Engineer: How does an antibody grip a site where aromatic and aliphatic side chains lie among polar groups and exposed backbone? It has to cover the greasy surface without stranding hydrogen-bonding partners. The target is a PilZ domain-containing protein from Oligoflexales.

Target sequence: MSGQAVRRRYIRAAPDDNEYVQIDHKLEGDFTFSYAALVVEESPLGGCSIVCLDSVGLEKGSVCRMKVGHMAPLRSEIVWVKVLDEHVVRLGVKFLE

Starting antibody Fv: VH: QVQLVQSGAEVKKPGSSVKVSCEASGVTFGFNFISWVRQAPGQGLEWMGGIITEDDYTNYAQKFQGRVTITADGLTSTVYMELSRLRSEDTAVYFCARPPIRNVLLLFALDIWGQGTMVTVSA VL: DIQMTQSPSSLSASVGDRVTITCRASQSIGRILNWYQQKPGKAPSLLIFSATSLQSGVPSRFSGSGSGTDFTLTISSLQPEDFATYYCQQFLDGLFTFGQGTKVEIK

Backbone model:
Amino acid sequence: MSGQAVRRRYIRAAPDDNEYVQIDHKLEGDFTFSYAALVVEESPLGGCSIVCLDSVGLEKGSVCRMKVGHMAPLRSEIVWVKVLDEHVVRLGVKFLE
Amino acid sequence: QVQLVQSGAEVKKPGSSVKVSCEASGVTFGFNFISWVRQAPGQGLEWMGGIITEDDYTNYAQKFQGRVTITADGLTSTVYMELSRLRSEDTAVYFCARPPIRNVLLLFALDIWGQGTMVTVSA
Amino acid sequence: DIQMTQSPSSLSASVGDRVTITCRASQSIGRILNWYQQKPGKAPSLLIFSATSLQSGVPSRFSGSGSGTDFTLTISSLQPEDFATYYCQQFLDGLFTFGQGTKVEIK
């Protein structure tokens, strides 16, 4: 998928095509919401990609917990980062559990 | 096209509680973080707390911890803010507000505001 | 705890003046810094999001700049409808904080 198609998806995607994840930068304790991001692609193999502001504080190799909708939080690793625009990044996420 | 409609003005005595409602339009895809912000007469804006309505996750400003409770009713698309042990300093207009439905750049901005609810606390 | 300090608390200006309002965070907040305009008796209106981006419908005379701890809202040529109170707002770790506000009054 080209970078242009990805930018169009996160800017113009229909409401029923998107969902958000809550992010907790802590790996322990009760889950606490510290950030949110837009899910732009899901993988049946246990991952996704998300779009957010570059202020999220996550880079390749970062581990955090992510909650998709009503699902229980999952330990998650950032496996790649792609800059889409000024201050906008796409993160590849692998769910570890 | 999301609108937030709040309950009407209230007059309360010190020591009592107030519960203000905020009803959202029925179509709320995306990030549903409803915030409560108050403003005393002649004063600035003060964030009190908020709720992610999908899972009832709440955060409260430290100043209001222990006095404020924010809840949601998914059946009526309504969020409530209850403030207890009222004092005269709690006299204010109380707003609910939220980000727009779809924009990653605005997830943490308060773009859509209710009309405000005046709460007066007097003996 | 994050403190948001606006400067000045109030100012008097004439139509056509360039107006600058600053907002300082007590620690780095990146670019999650928004600006609001509020007129008496009304709810606030979002002007600037992510420090520099204009909300739809906001006149181009409004601009935002800054990142980290220091942010500025500028009105390049003040108009009669711009007399209002302006607030900055940040988000960090699930919590919102407003600056104390800057009242812009007619001279």

Analyst: Every structure and effect here comes from computer prediction, and none is confirmed by experiment. Numbering runs sequentially along each chain, and binder residues are marked VH or VL.

Engineer: What comes of the first step, VH F31→Y with VH N59→L?

Analyst: It is predicted to weaken binding greatly, leaving no reliable pose. VH F31, in CDR-H1, rests against target Y20, F33 and A36, while VH N59 only grazes target F33. An added hydroxyl may suit that nonpolar pocket poorly, but either mutation could be responsible.

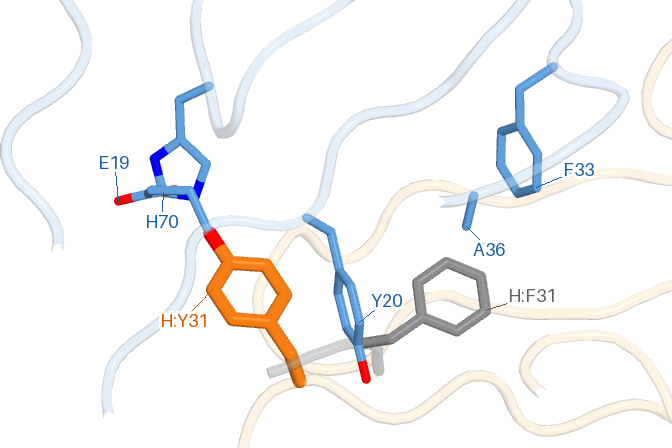
VH F31→Y near target Y20, F33 and A36, with the old side chain gray, the new one orange and target residues blue. Dashes in these pictures mark polar contacts in a single prediction; some don't hold up in repeat predictions, and the text doesn't count them.

Engineer: And VH L107→G with VH F108→Y, in CDR-H3?

Analyst: Computed binding goes down sharply, and the placement becomes uncertain. In the starting design, VH L107 covers target Y20, A36 and A37, and VH F108 meets target Y35 and A36. Glycine removes a hydrophobic side chain and loosens the loop, a plausible cost.

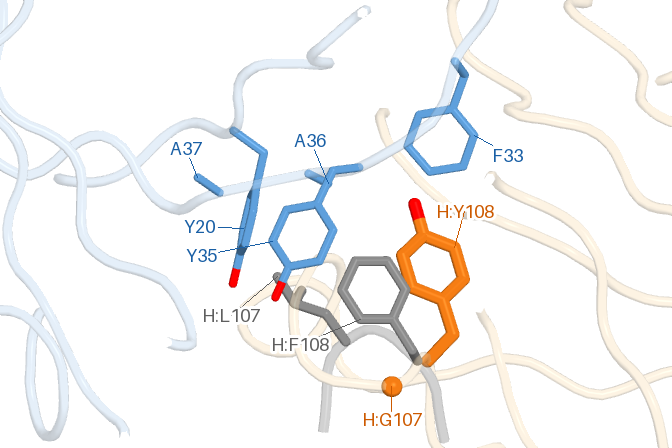
VH L107→G and F108→Y, overlaid on the earlier pose beside target Y20, Y35 and A36.

Engineer: What about VL R31→K with VL F91→I?

Analyst: That is expected to hurt badly, and no dependable pose emerges. VL R31 hydrogen-bonds to target H87, and VL F91 lies against target F33 and S34. Lysine keeps the charge and isoleucine the greasiness, but both lose a flat group, so shape may matter.

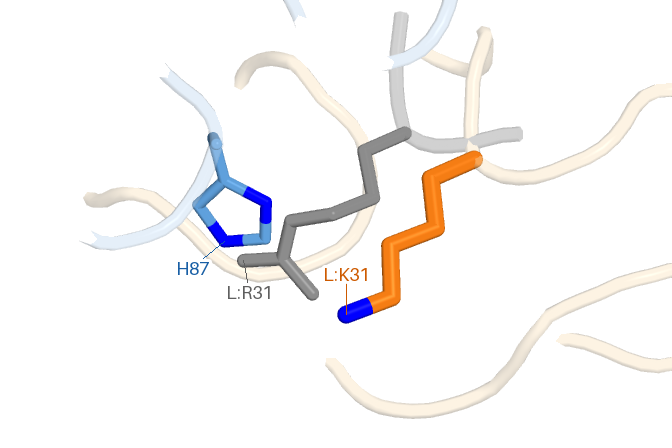
VL R31→K beside target H87.

Engineer: How does VH D55→N with VH I101→V fare?

Analyst: The predicted effect is negative, with the pose in doubt. VH D55, in CDR-H2, hydrogen-bonds to target Q22 and forms a salt bridge with target K67, which neutral asparagine cannot reproduce. VH I101 only skims target Y20, though shortening it could affect its loop.

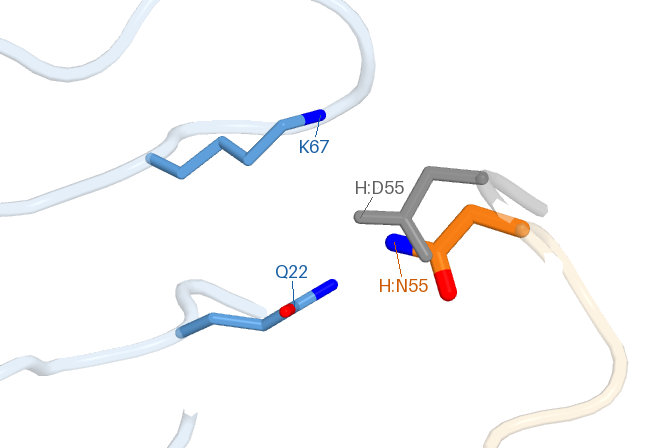
VH D55→N with target Q22 and K67.

Engineer: Suppose we take VH F108→H with VL D93→N.

Analyst: Computed binding goes up, and this becomes the current lead. VH H108 keeps the contacts with target Y35 and A36 and adds a hydrogen bond to the target's A36 backbone, which phenylalanine's ring cannot make. VL N93 trades aspartate's packing on target S34 for glancing contacts. The new bond may contribute, though the mutations are not separated.

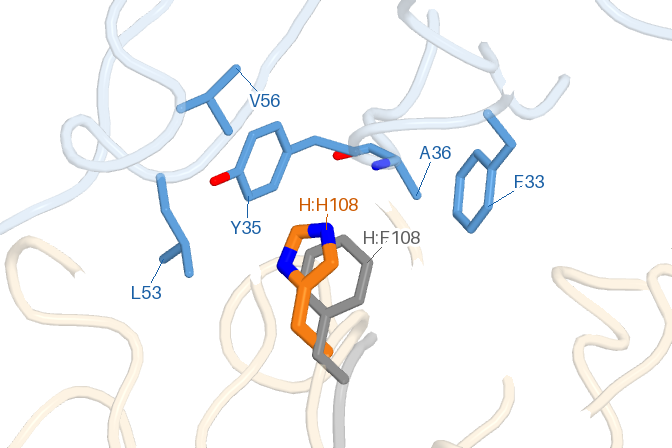
VH F108→H near target Y35, A36 and L53.

Engineer: And changing those positions again, VH H108→Y with VL N93→F?

Analyst: This is predicted to strengthen binding, so both enter the current lead. VH Y108 retains the backbone bond and packs against target Y35 and L53. VL F93, in CDR-L3, now reaches target H25 and Y35, and its backbone hydrogen-bonds to the latter. Larger rings seem to fill this region better. Since tyrosine is accommodated here, VH G107 looks the likelier problem in the second step.

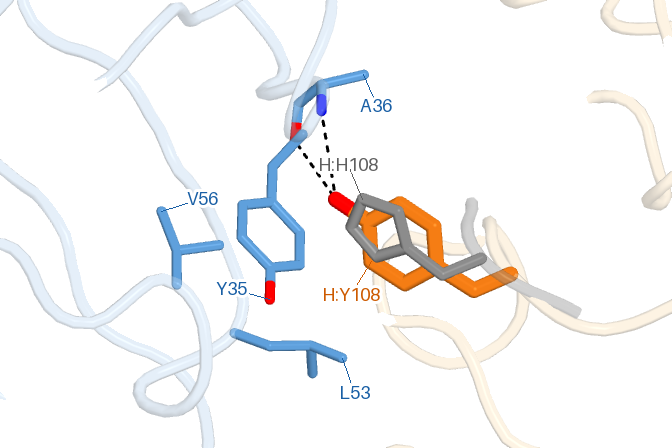
VH H108→Y among target Y35, A36 and L53.

Engineer: What happens with VH Y57→F and VL R31→S?

Analyst: They are expected to hurt. VH Y57 lies on target T32 and F33 and hydrogen-bonds to the target's F33 backbone. Phenylalanine lacks that hydroxyl and moves toward target Q22, F31 and K67, while VH N59 picks up a bond to that backbone. VL S31 still bonds to target H87 and adds a bond to target S55, so I suspect the displaced ring, without proof.

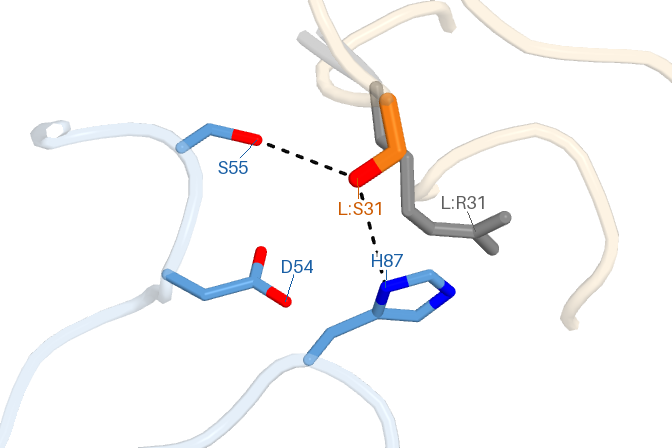
VL R31→S near target D54, S55 and H87.

Engineer: Take VL G30→Y with VL F93→Y.

Analyst: The predicted effect is strongly negative. VL Y30 reaches target G57, but VL Y93 keeps only faint contacts and loses the bond to target Y35. The whole pose shifts, breaking the hydrogen bonds from VH D55 and VH Y57. Either addition of bulk might push the antibody out of register.

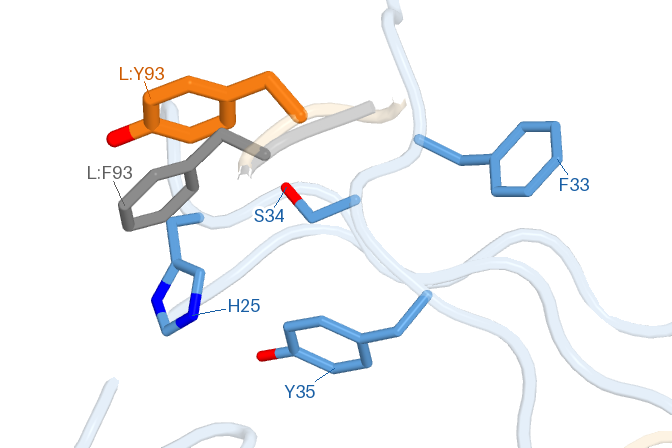
VL F93→Y near target H25, F33, S34 and Y35.

Engineer: How about VH L105→Y with VL G94→A?

Analyst: Computed binding falls a long way. VH Y105 keeps leucine's contact with target V88 and adds target R7, I11 and a hydrogen bond to target D85. VL A94 preserves glycine's backbone bond to target S34 and touches target F33. However, VL F93 loses its hold on target H25 and its bond to target Y35. The new contacts apparently fail to repay that disturbance.

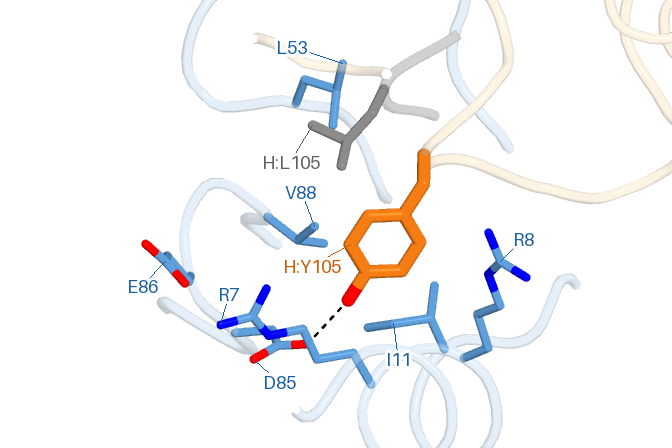
VH L105→Y near target R7, I11, D85 and V88.

Engineer: And VH Y108→Q with VL F93→N?

Analyst: That is predicted to weaken binding substantially. Both amides merely brush the surface that the rings cover, the bond to the target's A36 backbone disappears, and VL G94 loses its bond to target S34. Polarity alone seems insufficient around target Y35.

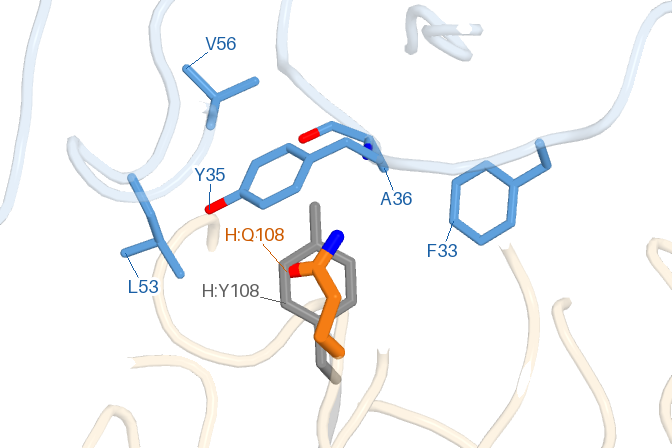
VH Y108→Q near target Y35, A36 and L53.

Engineer: What does VH N59→F with VL F91→M do?

Analyst: It is expected to hurt considerably, with no trustworthy pose. In the current lead, VL F91 contacts target F33 and Y35, and flexible methionine may fit those rings poorly. VH F59 also adds bulk where asparagine hardly meets the target. Both positions have only changed alongside others, so blame stays open.

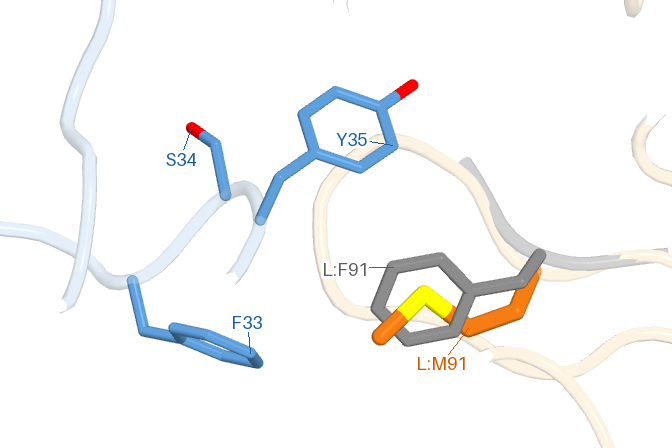
VL F91→M, overlaid on the earlier pose beside target F33, S34 and Y35.

Engineer: Consider VH F29→W with VH L105→G.

Analyst: Computed binding drops steeply. VH F29 grazes target P15 and D16, whereas tryptophan finds no lasting contact. VH G105 gives up target V88, and VL F93 again loses target H25 and its bond to target Y35. With tyrosine and glycine both in unfavorable pairs, leucine's intermediate size may suit VH position 105.

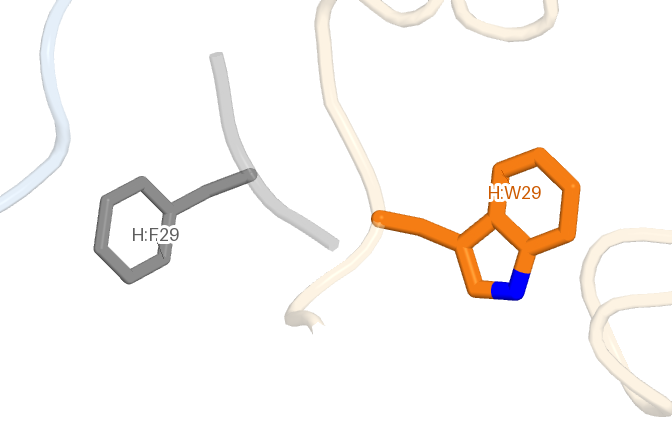
VH F29→W, with the old binder overlaid on the new pose and no target residue near enough to draw.

Engineer: What of VH F29→M with VH F33→L?

Analyst: The predicted effect is positive, and both join the current lead. Their own contacts don't explain it: VH M29 only brushes target N18, and VH L33 gives up phenylalanine's contact with target F33. Elsewhere, the VH F31 backbone gains a hydrogen bond to target N18, and VH R102 gains one to the target's D17 backbone. Perhaps slimmer side chains let these loops settle.

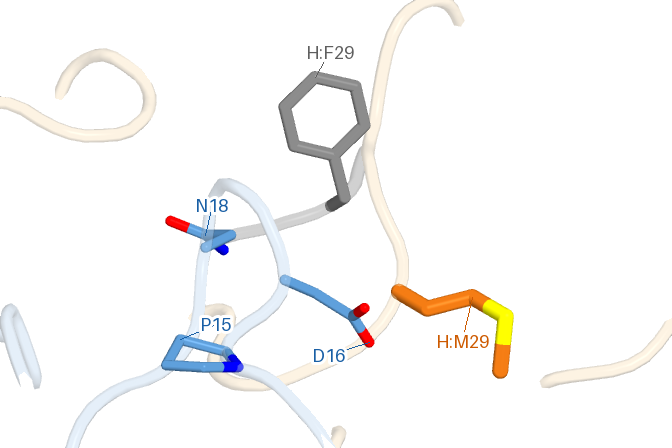
VH F29→M near target P15, D16 and N18.

Engineer: And VH D55→K with VH Y57→R?

Analyst: They are predicted to weaken binding severely, and the pose is unresolved. Lysine replaces the salt-bridge partner of target K67 with a like charge. Arginine adds another positive charge and removes the ring on target T32 and F33. Repulsion and lost packing are both plausible.

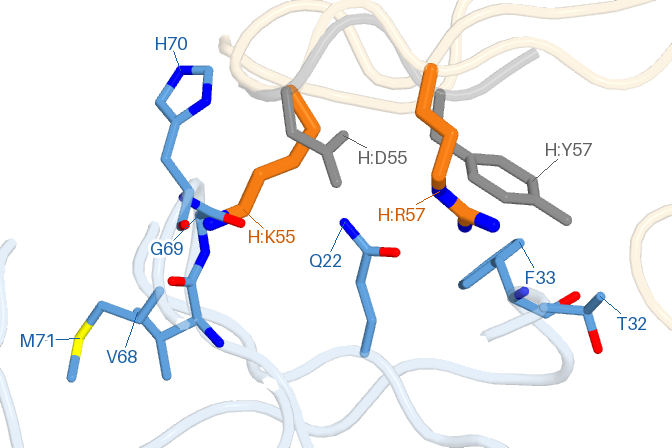
VH D55→K and Y57→R, overlaid on the earlier pose near target Q22, T32 and F33.

Engineer: How do VH E54→H and VH Y108→M come out?

Analyst: The predicted effect is heavily negative, without a credible pose. In the current lead, VH E54 sits against target G69, with its backbone bonded to target H70, and histidine changes both shape and charge there. Methionine's side chain cannot replace the hydrogen bond from VH Y108 to the target's A36 backbone.

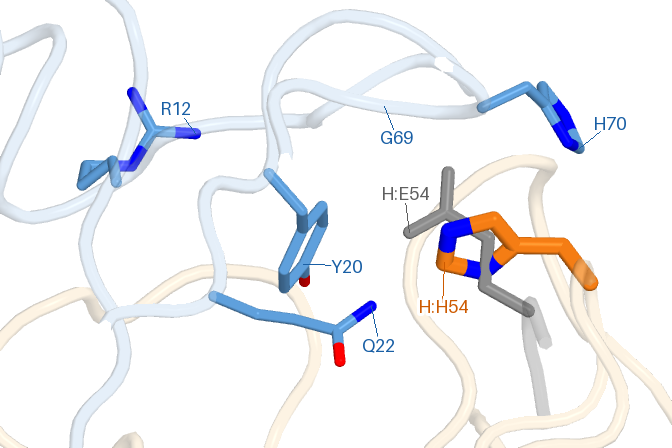
VH E54→H near target Q22, G69 and H70.

Engineer: What if VH D55→N comes with VL L92→I?

Analyst: Computed binding goes far down. VH N55 still hydrogen-bonds to target Q22 and touches target K67, but the salt bridge is gone, as are the recently gained bonds to target D17 and N18. Either residue at VL position 92 only skims target Y35. Every pair removing the VH D55 charge fares worse, which suggests that it matters.

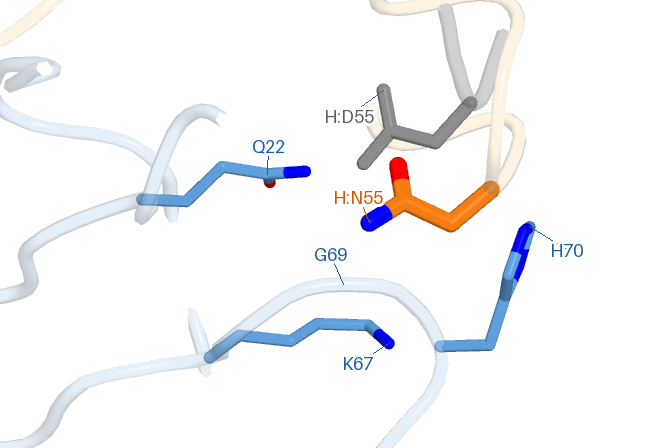
VH D55→N near target Q22, K67 and H70.

Engineer: And VH E54→S with VH V104→I?

Analyst: That is expected to hurt. VH S54 loses the packing on target G69 and the bond to target H70. VH V104 nestles among target L38, V51, C52 and L53, whereas isoleucine keeps only the first and turns toward target Y10 and A37. The pocket may be too snug for an extra carbon, though serine could share the blame.

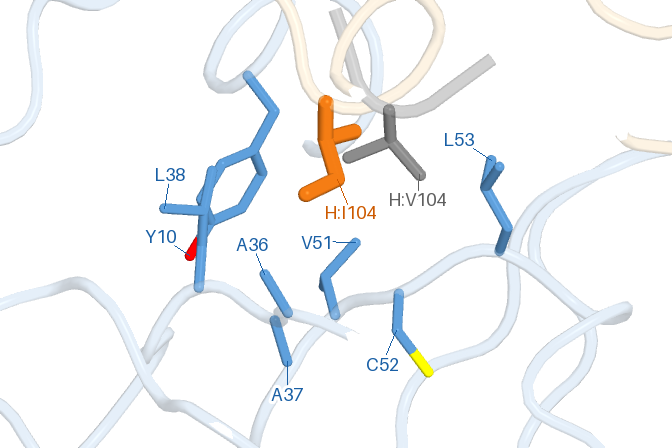
VH V104→I near target Y10, L38, V51 and L53.

Engineer: Which design comes out best overall?

Analyst: The one carrying VH F29→M, VH F33→L, VH F108→Y and VL D93→F. Its predicted binding is far better than the starting design's, and its modelled interface is confident.

Its sequence is: VH: QVQLVQSGAEVKKPGSSVKVSCEASGVTMGFNLISWVRQAPGQGLEWMGGIITEDDYTNYAQKFQGRVTITADGLTSTVYMELSRLRSEDTAVYFCARPPIRNVLLLYALDIWGQGTMVTVSA VL: DIQMTQSPSSLSASVGDRVTITCRASQSIGRILNWYQQKPGKAPSLLIFSATSLQSGVPSRFSGSGSGTDFTLTISSLQPEDFATYYCQQFLFGLFTFGQGTKVEIK

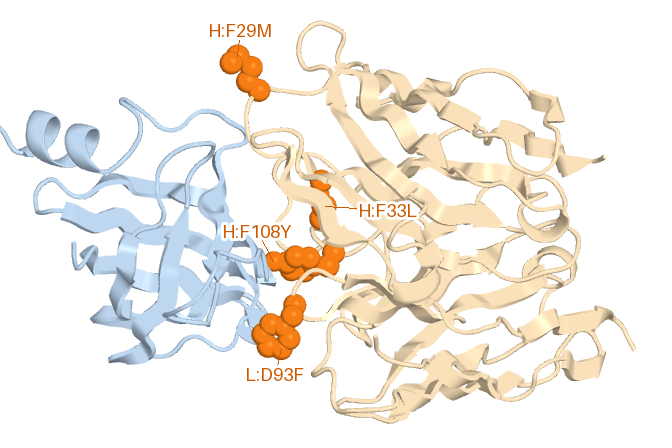
The final complex, with the target pale blue, the binder pale orange and side chains that differ from the start as orange spheres.

Engineer: So what does this target want from a binder?

Analyst: The predictions favor aromatic cover across target Y20, F33 and Y35, supplied by VH F31, Y57 and Y108 and by VL F91 and F93. At VH positions 57 and 108, they favor rings that also hydrogen-bond to the target's backbone. Aliphatic VH V104, L105 and L107 cover the neighboring nonpolar surface. Around that core, acidic VH D55 pairs with target K67, VH E54 meets target G69 and H70, VL R31 engages target D54 and H87, and VL G94 bonds to the target's S34 backbone. Slimmer hydrophobic residues at VH positions 29 and 33 are favored together.

The predictions argue against losing the VH D55 charge, stripping the central rings, putting glycine in place of the contacting CDR-H3 leucines, or adding bulk that dislodges existing hydrogen bonds. Because the mutations come in pairs, each single-position preference remains an inference.